# An antibody against a helical face of an SLT-domain protein

The surface this antibody covered was mostly helical, mixing charged side chains with aromatics and leucines, and bordered by loops. It belongs to a transglycosylase-like protein with an SLT domain from Pseudorhodoferax soli, and the sequence may be just one domain.

Target: MYGIALQESQLTIGRTALPYPWTLNVGGRPERHRDAQAARAALRRYLRAGLTNVDCGPMQVNWRWHQDRLQTVERALDPYINLDVGAQLLADLRRTHGDWRLAIQLYHAGNLNTAERRGRAQRYLASVERRLQRHGHTLAAAIAEQSDGPGARRV

Starting Fv: VH: EVQLVESGAEVVKPGASVKMSCKASGYTFTHYEMHWIKQTPGQGLEWIGAISPYNGKTSYTQKFKVKATLTSDKSSSTAYMQLSSLTSEDSAVYFCARAVYFKNAGFLYWGQGTSVTVSS VL: DIVMTQSPASLTVSLGQRATISCRASKSVYDGGKYILHWYQQRPGQPPKLLIYLASLRLSGVPARFNGSGSGTDFTLNIHPVEEEDAATYYCQHSSDRPWTFGSGTKLEIK

Predicted structure:
């Protein structure tokens, strides 16, 4: 359904323009590390220090909120596991809200309680749409393609 | 489709133990904690605790720390709760529940409830 | 432990009018940019049904007449216009610091 199209689009965009996999964001501060081992060591240091608000890996999956999915530092910074976890998270958001645009916005902003958060979420959605357009897609077309499967099912 | 199916109603005597189950389907069992909630007539809802099926870690509300024991079985995607040394105050409906998409979100999926009646 | 004080305990509202249910936390439930506060509806013989999570996010399939709002320690569920099927008990719940706790519930009746 639409979630699968966005998951595939993000994975296709990710494979074509994957963020650097050894990436952390610590309370808003981005860090790029030389290799997997350095990134894992840094994440372990932050967690030992009680700093759990850390976005991990190519999908920037937040440790504080999603550690049950990430489970270990090694999984959080394995590029393929991280991508799969991020895709599952988007699919769950879509299932919860019934709307891909809202799911993408909530993936980034966490909530839409303030005008500032709504603004960040709208900018993020616009950025996702621009990336899709650069690769010959539109969000509307991606939505339509998901709906066309045999026995078209909505999530 | 996410489903949580609990075991059937129990009628037990004071002092006994009871073990109930919550079978999960439609999602990756180890990716979410399983939560347990007690509901008594007129008292409302009480969070008992949670278990991680990934590593078996538990947390409990202090009131239930001795009363309840949470376990899980990855191979059958089933969570269990055992209540010990039952008294009439343990007569309630017990729910298992899973959160929306992150560990601290609200409980989107609930079992149908297991009724426990403690009577002499 | 965070105590959730819910009011009123019961409420009778005419069809089509507004029902307002309040929930106050004994300390802030704000964490990481989120108010970790949720609202449930429960009909007799059924498990609770999540309506709104993170204070204001309505689940798919929940009618727009249900609105959650609030910040800090004070939160509100508004139902407008009230319909007959809204007769139920409503609970707030926080999932910030453990242990997690529920409000005592508000029974809504339609007259």
């Amino acid at each position: 359904m639409y979630g699968i199209a966005l998951q595939e689009s993000q994975l296709t965009i990710g494979r074509t323009a994957l963020p650097y996999p050894w990436t952390l964001n610590v309370g808003g501060r981005p860090e790029r590390h030389r290799d997997a081992q350095a990134a894992r060591a840094a994440l372990r240091r932050y967690l030992r220090a009680g700093l759990t608000n850390v976005d991990c890996g190519p999908m920037q999956v937040n440790w504080r909120w999603h550690q049950d999915r990430l489970q270990t530092v090694e999984r959080a910074l394995d590029p393929y596991i991280n991508l799969d976890v991020g895709a599952q998270l988007l699919a769950d958001l879509r299932r919860t809200h019934g709307d891909w645009r809202l799911a993408i916005q909530l993936y980034h902003a966490g909530n839409l309680n303030t005008a500032e958060r709504r603004g960040r979420a709208q900018r993020y959605l616009a950025s996702v749409e621009r990336r899709l357009q650069r690769h010959g897609h539109t969000l509307a077309a991606a939505i339509a393609e998901q709906s066309d499967g045999p026995g078209a099912r909505r999530v | 489709e996410v489903q949580l199916v609990e075991s059937g109603a129990e009628v037990v005597k004071p002092g006994a133990s009871v073990k109930m189950s919550c079978k999960a389907s439609g999602y990756t069992f180890t990716h979410y904690e399983m939560h347990w909630i007690k509901q008594t007539p007129g008292q409302g809802l009480e969070w008992i605790g949670a278990i991680s099926p990934y590593n078996g870690k538990t947390s409990y509300t202090q009131k239930f720390k001795v009363k309840a024991t949470l376990t899980s079985d990855k191979s059958s995607s089933t969570a269990y709760m055992q209540l010990s040394s039952l008294t009439s105050e343990d007569s309630a409906v017990y729910f298992c529940a899973r959160a929306v998409y992150f560990k601290n979100a609200g409980f989107l999926y609930w079992g149908q409830g297991t009724s426990v009646t403690v009577s002499s | 432990d965070i105590v959730m004080t819910q009011s009123p305990a019961s409420l009778t509202v005419s069809l089509g009018q507004r029902a307002t249910i309040s929930c106050r936390a004994s300390k802030s439930v704000y964490d990481g940019g989120k108010y970790i506060l949720h609202w449930y509806q429960q009909r007799p013989g059924q498990p609770p049904k999540l309506l709104i999570y993170l204070a204001s996010l309505r689940l798919s399939g929940v009618p727009a007449r249900f609105n959650g709002s609030g910040s800090g320690t004070d939160f509100t569920l508004n139902i407008h216009p009230v319909e007959e099927e809204d007769a139920a008990t409503y609970y707030c719940q926080h999932s910030s610091d453990r242990p997690w706790t529920f409000g005592s519930g508000t029974k809504l009746e339609i007259k």

Structures and effects on binding all came from a prediction model and its interface scoring, not from measurement. H: and L: mark the antibody's heavy and light chains, each numbered sequentially, and residues without a prefix belong to the target. Each variant was compared with the parent, the best design up to that point.

## The N113 edge and the W65–D68 stretch

H:Y109N/L:Y35G/L:S56F changed two tyrosines that grazed R95 and N113, respectively, and a serine that hydrogen-bonded to N113. The variant was far inferior by the score and was dropped. It had no reliable pose, so one can only guess whether crowding by phenylalanine or the missing tyrosines mattered more.

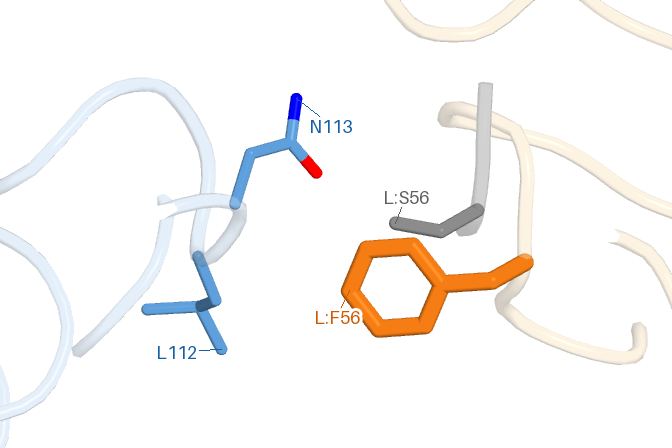
L:S56F beside L112 and N113, with the old side chain gray, the new one orange and target residues blue. In every panel, a dashed line is a polar contact in that particular model; the text goes by what most predictions agree on, which may be fewer bonds.

In H:K103R/L:L54I, the lysine had only brushed R64, W65, Q67 and D68, and the leucine G110 and N113. This proved superior and became the parent. H:R103 formed a salt bridge with D68, lay against Q67 and D68, and made a backbone hydrogen bond with W65, while L:I54 stayed peripheral. Arginine's long reach and broad charged tip probably suited D68, although neither mutation was tested alone.

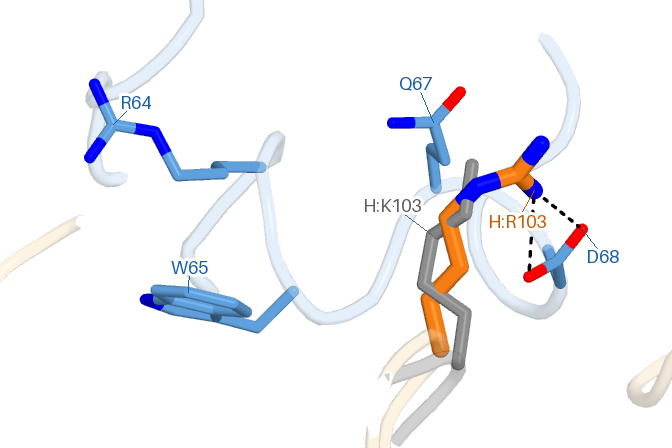
H:K103R with R64, W65, Q67 and D68.

## CDR-L2 and the tip of CDR-H3

L:L59F/L:S60T replaced a leucine skimming T96 and a serine that rested on H97 and bonded to T96 backbone to backbone. The score ranked it inferior, and the parent stayed. Phenylalanine packed against T96, and threonine added hydrogen bonds to the backbone of T96, H97 and G98. H:Y101 traded H66 for L89, but the contacts offered no clear explanation.

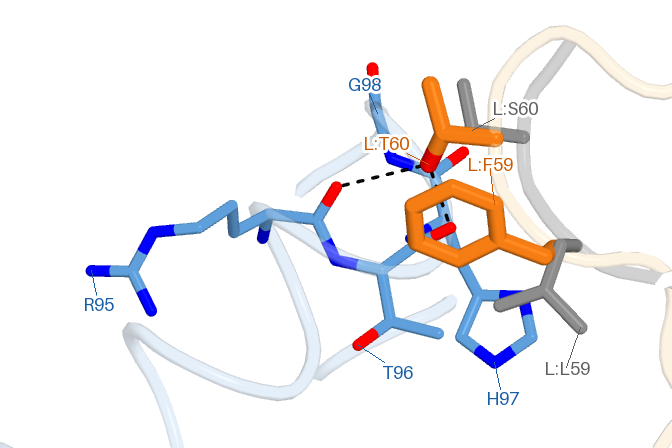
L:L59F/L:S60T with R95, T96, H97 and G98.

H:Y109L/L:I54V/L:L59K altered three light contacts: with R95, with G110 and N111, and with T96, respectively. It came out far inferior and was discarded. No dependable complex emerged, perhaps because these residues supported the antibody's own loops.

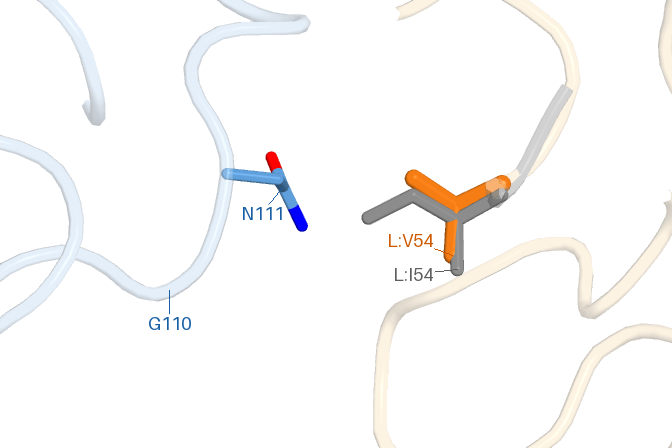
L:I54V overlaid on the parent's pose, near G110 and N111.

H:Y101R/H:R103I exchanged the tyrosine that lay on H66 and L93, its backbone bonded to R69, and the arginine paired with D68. Far inferior by the score, it was set aside. The model could not place it with confidence. Plausibly, removing the salt bridge while putting a positive charge near R69 and a leucine mismatched both sites.

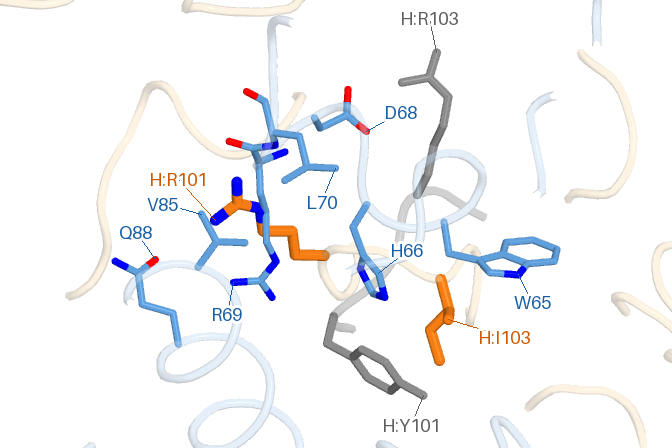
H:Y101R/H:R103I overlaid on the parent's pose, with W65, H66, D68, R69, L70, V85 and Q88.

## Around W65 and R69

H:F102I/L:G32Y replaced a phenylalanine packed against W65 and a glycine just touching R64 and W65. The result was far inferior, leaving the parent unchanged. Again the pose was uncertain. Isoleucine, which branches close to the backbone, may have fitted poorly against the tryptophan, but this pair could not establish that.

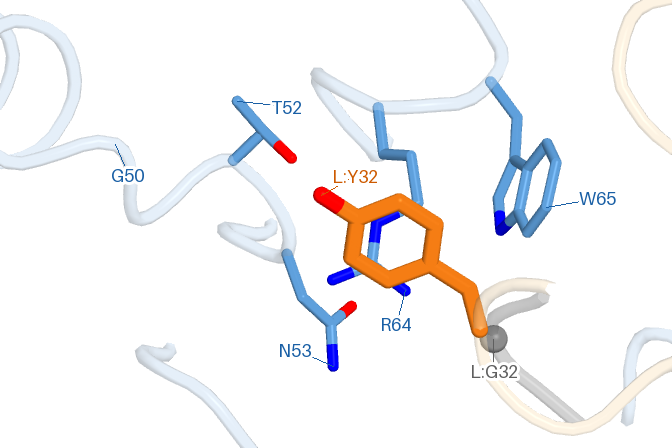
L:G32Y overlaid on the parent's pose, with G50, T52, N53, R64 and W65.

Before L:K34N/L:R58K, the lysine lay across W65 and G110, and the arginine's backbone bonded to H97. The score judged this variant superior, and both mutations were carried forward. L:N34 kept the W65 contact and added a hydrogen bond to N111, L:K58 preserved the backbone bond, and L:S56 regained its bond to N113. A short, neutral amide likely suited the asparagine-bearing loop, though shedding positive charge near a basic surface may also have helped.

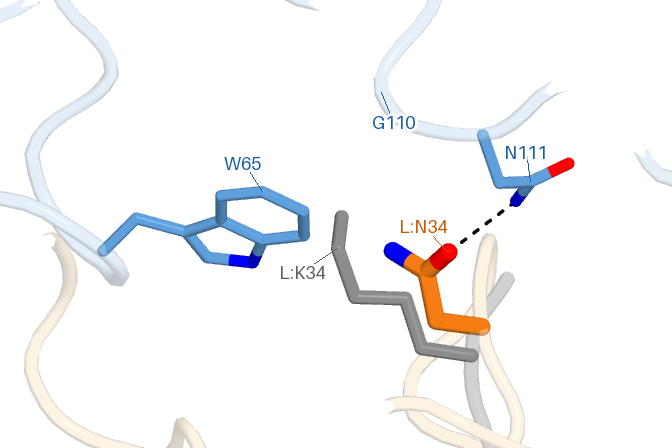
L:K34N with W65, G110 and N111.

H:Y32H/L:G32Y changed a tyrosine that packed on R69 and hydrogen-bonded to R69 and D92, plus a glycine that now had no steady contact. It was about level with the parent and was not adopted. H:H32 only grazed D68, R69 and D92, while L:Y32 settled against N53 and R64. Loss and gain may have cancelled. Since L:G32Y was tolerated here, H:F102I became the likelier cause of the earlier drop.

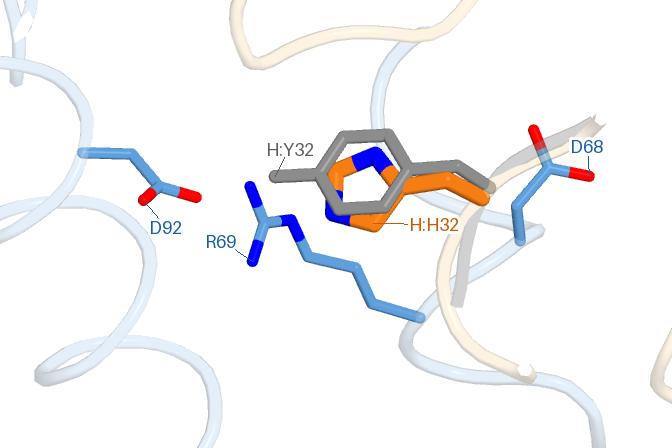
H:Y32H with D68, R69 and D92.

H:Y32V/L:N34T/L:I54V removed that same heavy-chain tyrosine, the asparagine contacting W65 and N111, and the isoleucine skirting G110, N111 and N113. By the score it was far inferior, and the parent stood. H:V32 hardly reached R69, L:T34 lost its hydrogen bond, and L:V54 made no steady contact. L:G33 also let go of N111, and L:L57 of L106. The shorter side chains probably loosened both flanks together.

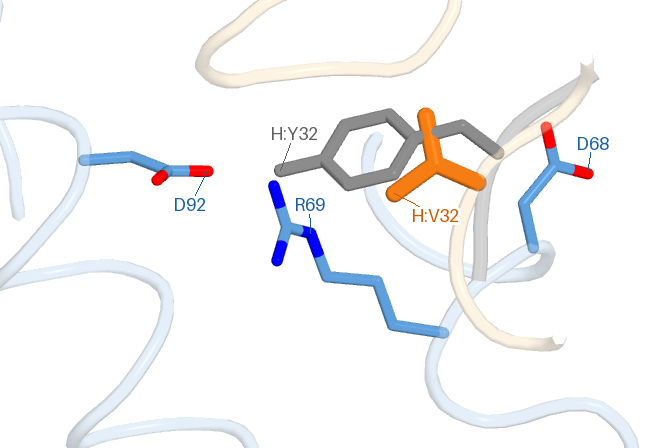
H:Y32V with D68, R69 and D92.

H:V100A/L:N34K/L:I54L trimmed a valine resting on T96 and reverted two light-chain residues, one bonded to N111 and the other grazing its loop. This ranked far inferior and went no further. H:A100 merely brushed D92 and T96, L:K34 kept W65 without the N111 bond, and L:L54 lost steady contact. Weaker attachment to the N111 loop may have compounded the thinner packing at T96.

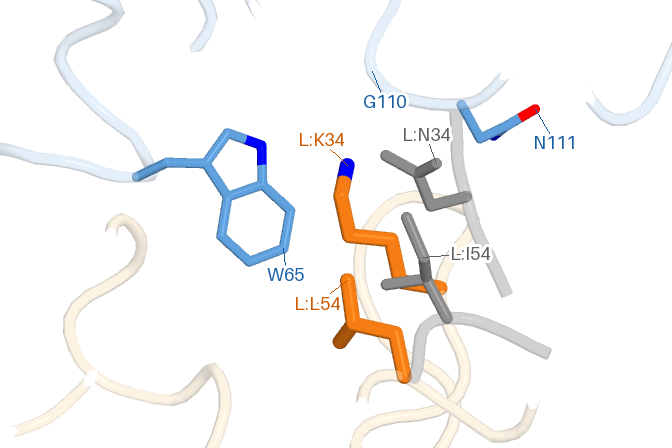
L:N34K/L:I54L with W65, G110 and N111.

## The D92–H97 helix and its neighbors

H:Y32L/H:V100F/L:I54T replaced the tyrosine bridging R69 and D92, the valine on T96 and the isoleucine beside the N111 loop. The variant was far inferior and was rejected. H:L32 kept only packing on R69, and L:T54 grazed N113. H:F100 spread over D92, L93 and T96, but the pose shifted, taking H:Y101 off H66 and L93 and H:F102 off W65. The larger ring may have pushed CDR-H3 out of place.

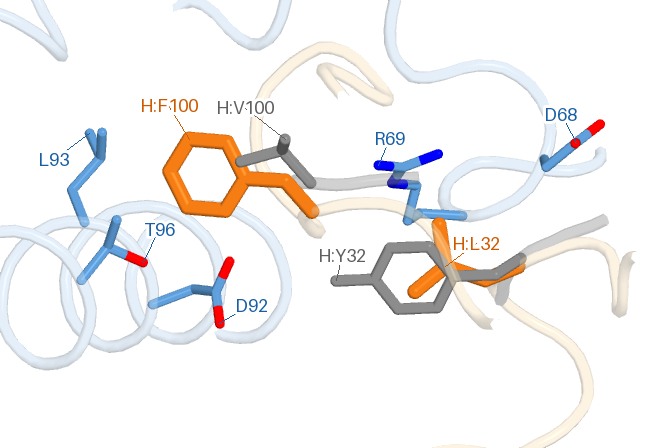
H:Y32L/H:V100F with D68, R69, D92, L93 and T96.

H:Y32E/H:F102Y/L:D31I again changed the tyrosine at R69 and D92, along with the phenylalanine on W65 and an aspartate whose backbone bonded to R64. The score placed it far inferior, so it was abandoned. No trustworthy pose remained. Glutamate near D68 and D92, an extra hydroxyl beside W65, or the loss of an acid near R64 could each have contributed.

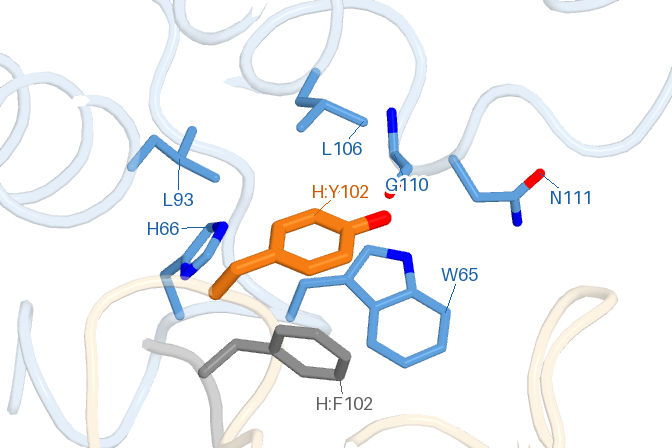
H:F102Y overlaid on the parent's pose, with W65, H66, L93, L106, G110 and N111.

L:L57R/L:L59I swapped one leucine nestled against H97 and L106 and another skimming T96. It was far inferior to the parent, which was retained. L:R57 hydrogen-bonded to the G110 backbone but gave up the packing, while L:I59 still only skimmed T96. One polar bond was probably poor compensation for leaving a hydrophobic patch uncovered.

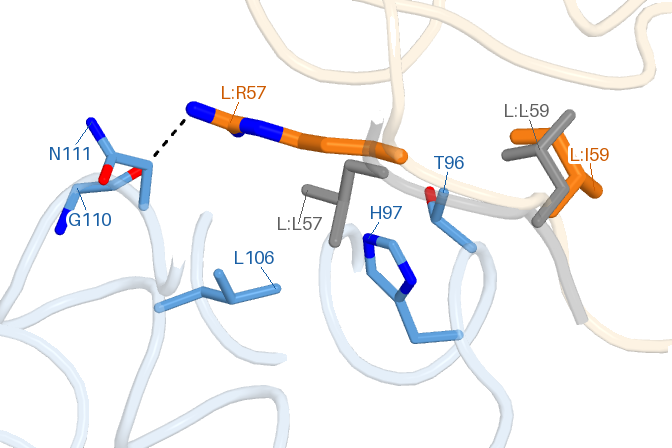
L:L57R/L:L59I with T96, H97, L106, G110 and N111.

## Between H66 and L93

H:Y101H/L:G32Y/L:W100Y changed the tyrosine lying on W65, H66 and L93, its backbone bonded to R69, and two residues without steady contacts. This combination was superior by the score and became the parent. H:H101 made backbone hydrogen bonds to both H66 and R69 and packed against L89 and L93. L:Y32 covered N53, R64 and W65, while L:Y100 had no steady contact. The smaller ring may have let CDR-H3 sit more snugly, but the gain belonged to all three together.

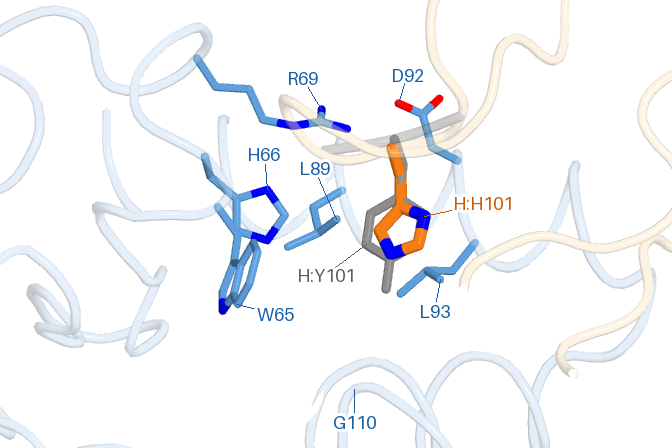
H:Y101H with W65, H66, R69, L89, D92, L93 and G110.

H:G26Y/H:H31Q/H:H101D replaced a glycine with no steady contact, a histidine packed on R69 and bonded to R75 and Q88, and the newly installed histidine. It turned out far inferior and was not kept. H:Y26 found no partner, H:Q31 retained only the R69 packing, and H:D101 only the backbone bond to R69. H:T28 also lost its bond to Q88. Aspartate was likely a poor match for two leucines and the nearby D92.

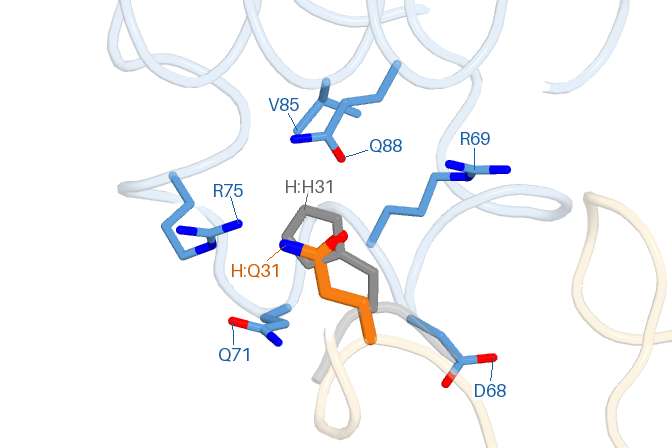
H:H31Q with D68, R69, Q71, R75, V85 and Q88.

H:Y32H/H:F102M/L:I36L revisited the tyrosine bonded to R69 and D92 and changed two residues packed against W65. The score rated it superior, and all three were kept. H:M102 and L:L36 both stayed on W65. H:H32 again made only glancing contacts, but H:R98 now formed a salt bridge with D92 and H:H101 packed against it, while H:V100 left T96. The smaller histidine may have opened access to D92. However, the earlier H:Y32H variant had gained no such bridge, so the surrounding mutations probably mattered.

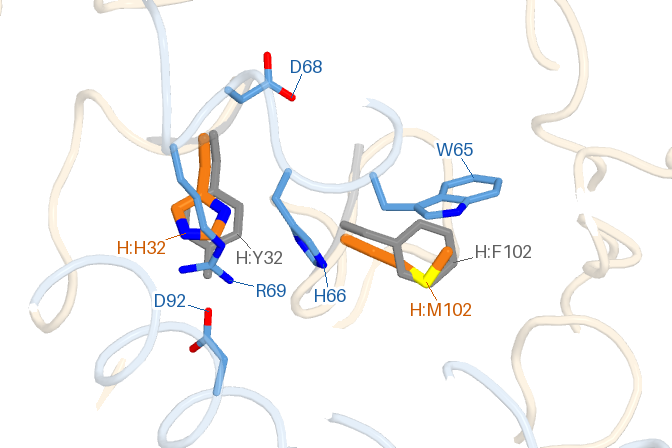
H:Y32H/H:F102M with W65, H66, D68, R69 and D92.

## What the predictions favor on this surface

That last variant was the best overall, far superior to the start by the score, with a confidently predicted interface. It carried H:Y32H/H:Y101H/H:F102M/H:K103R and L:G32Y/L:K34N/L:I36L/L:L54I/L:R58K/L:W100Y.

Final Fv: VH: EVQLVESGAEVVKPGASVKMSCKASGYTFTHHEMHWIKQTPGQGLEWIGAISPYNGKTSYTQKFKVKATLTSDKSSSTAYMQLSSLTSEDSAVYFCARAVHMRNAGFLYWGQGTSVTVSS VL: DIVMTQSPASLTVSLGQRATISCRASKSVYDYGNYLLHWYQQRPGQPPKLLIYIASLKLSGVPARFNGSGSGTDFTLNIHPVEEEDAATYYCQHSSDRPYTFGSGTKLEIK

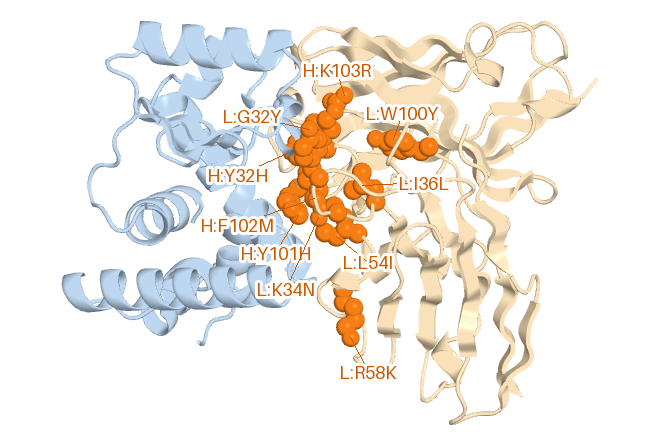
The final complex, with the target pale blue, the antibody pale orange and side chains that differ from the start as orange spheres.

The predictions favored surrounding W65 with nonpolar side chains, methionine or phenylalanine at H:102 and leucine or isoleucine at L:36. They favored a ring at H:101, histidine in the best design, against L89 and L93 with its backbone bonded to H66 and R69. Complementary charges flanked this core: H:R103 at D68, H:R98 at D92 and L:D31 at R64. At the edges, the model preferred L:N34 bonding to N111, H:H31 against R69 and R75, and L:L57 covering H97 and L106, with L:Y53, L:K58 and L:S60 holding T96 and H97.

Since mutations came in groups, the warnings were tentative. The predictions disfavored variants with charge at H:101 or L:57, aliphatic or acidic residues at H:32, isoleucine or tyrosine at H:102, or a smaller or larger residue in place of H:V100. They also argued against casually changing lightly touching residues such as H:Y109, L:I54 and L:L59, and against trusting extra contacts that displaced CDR-H3.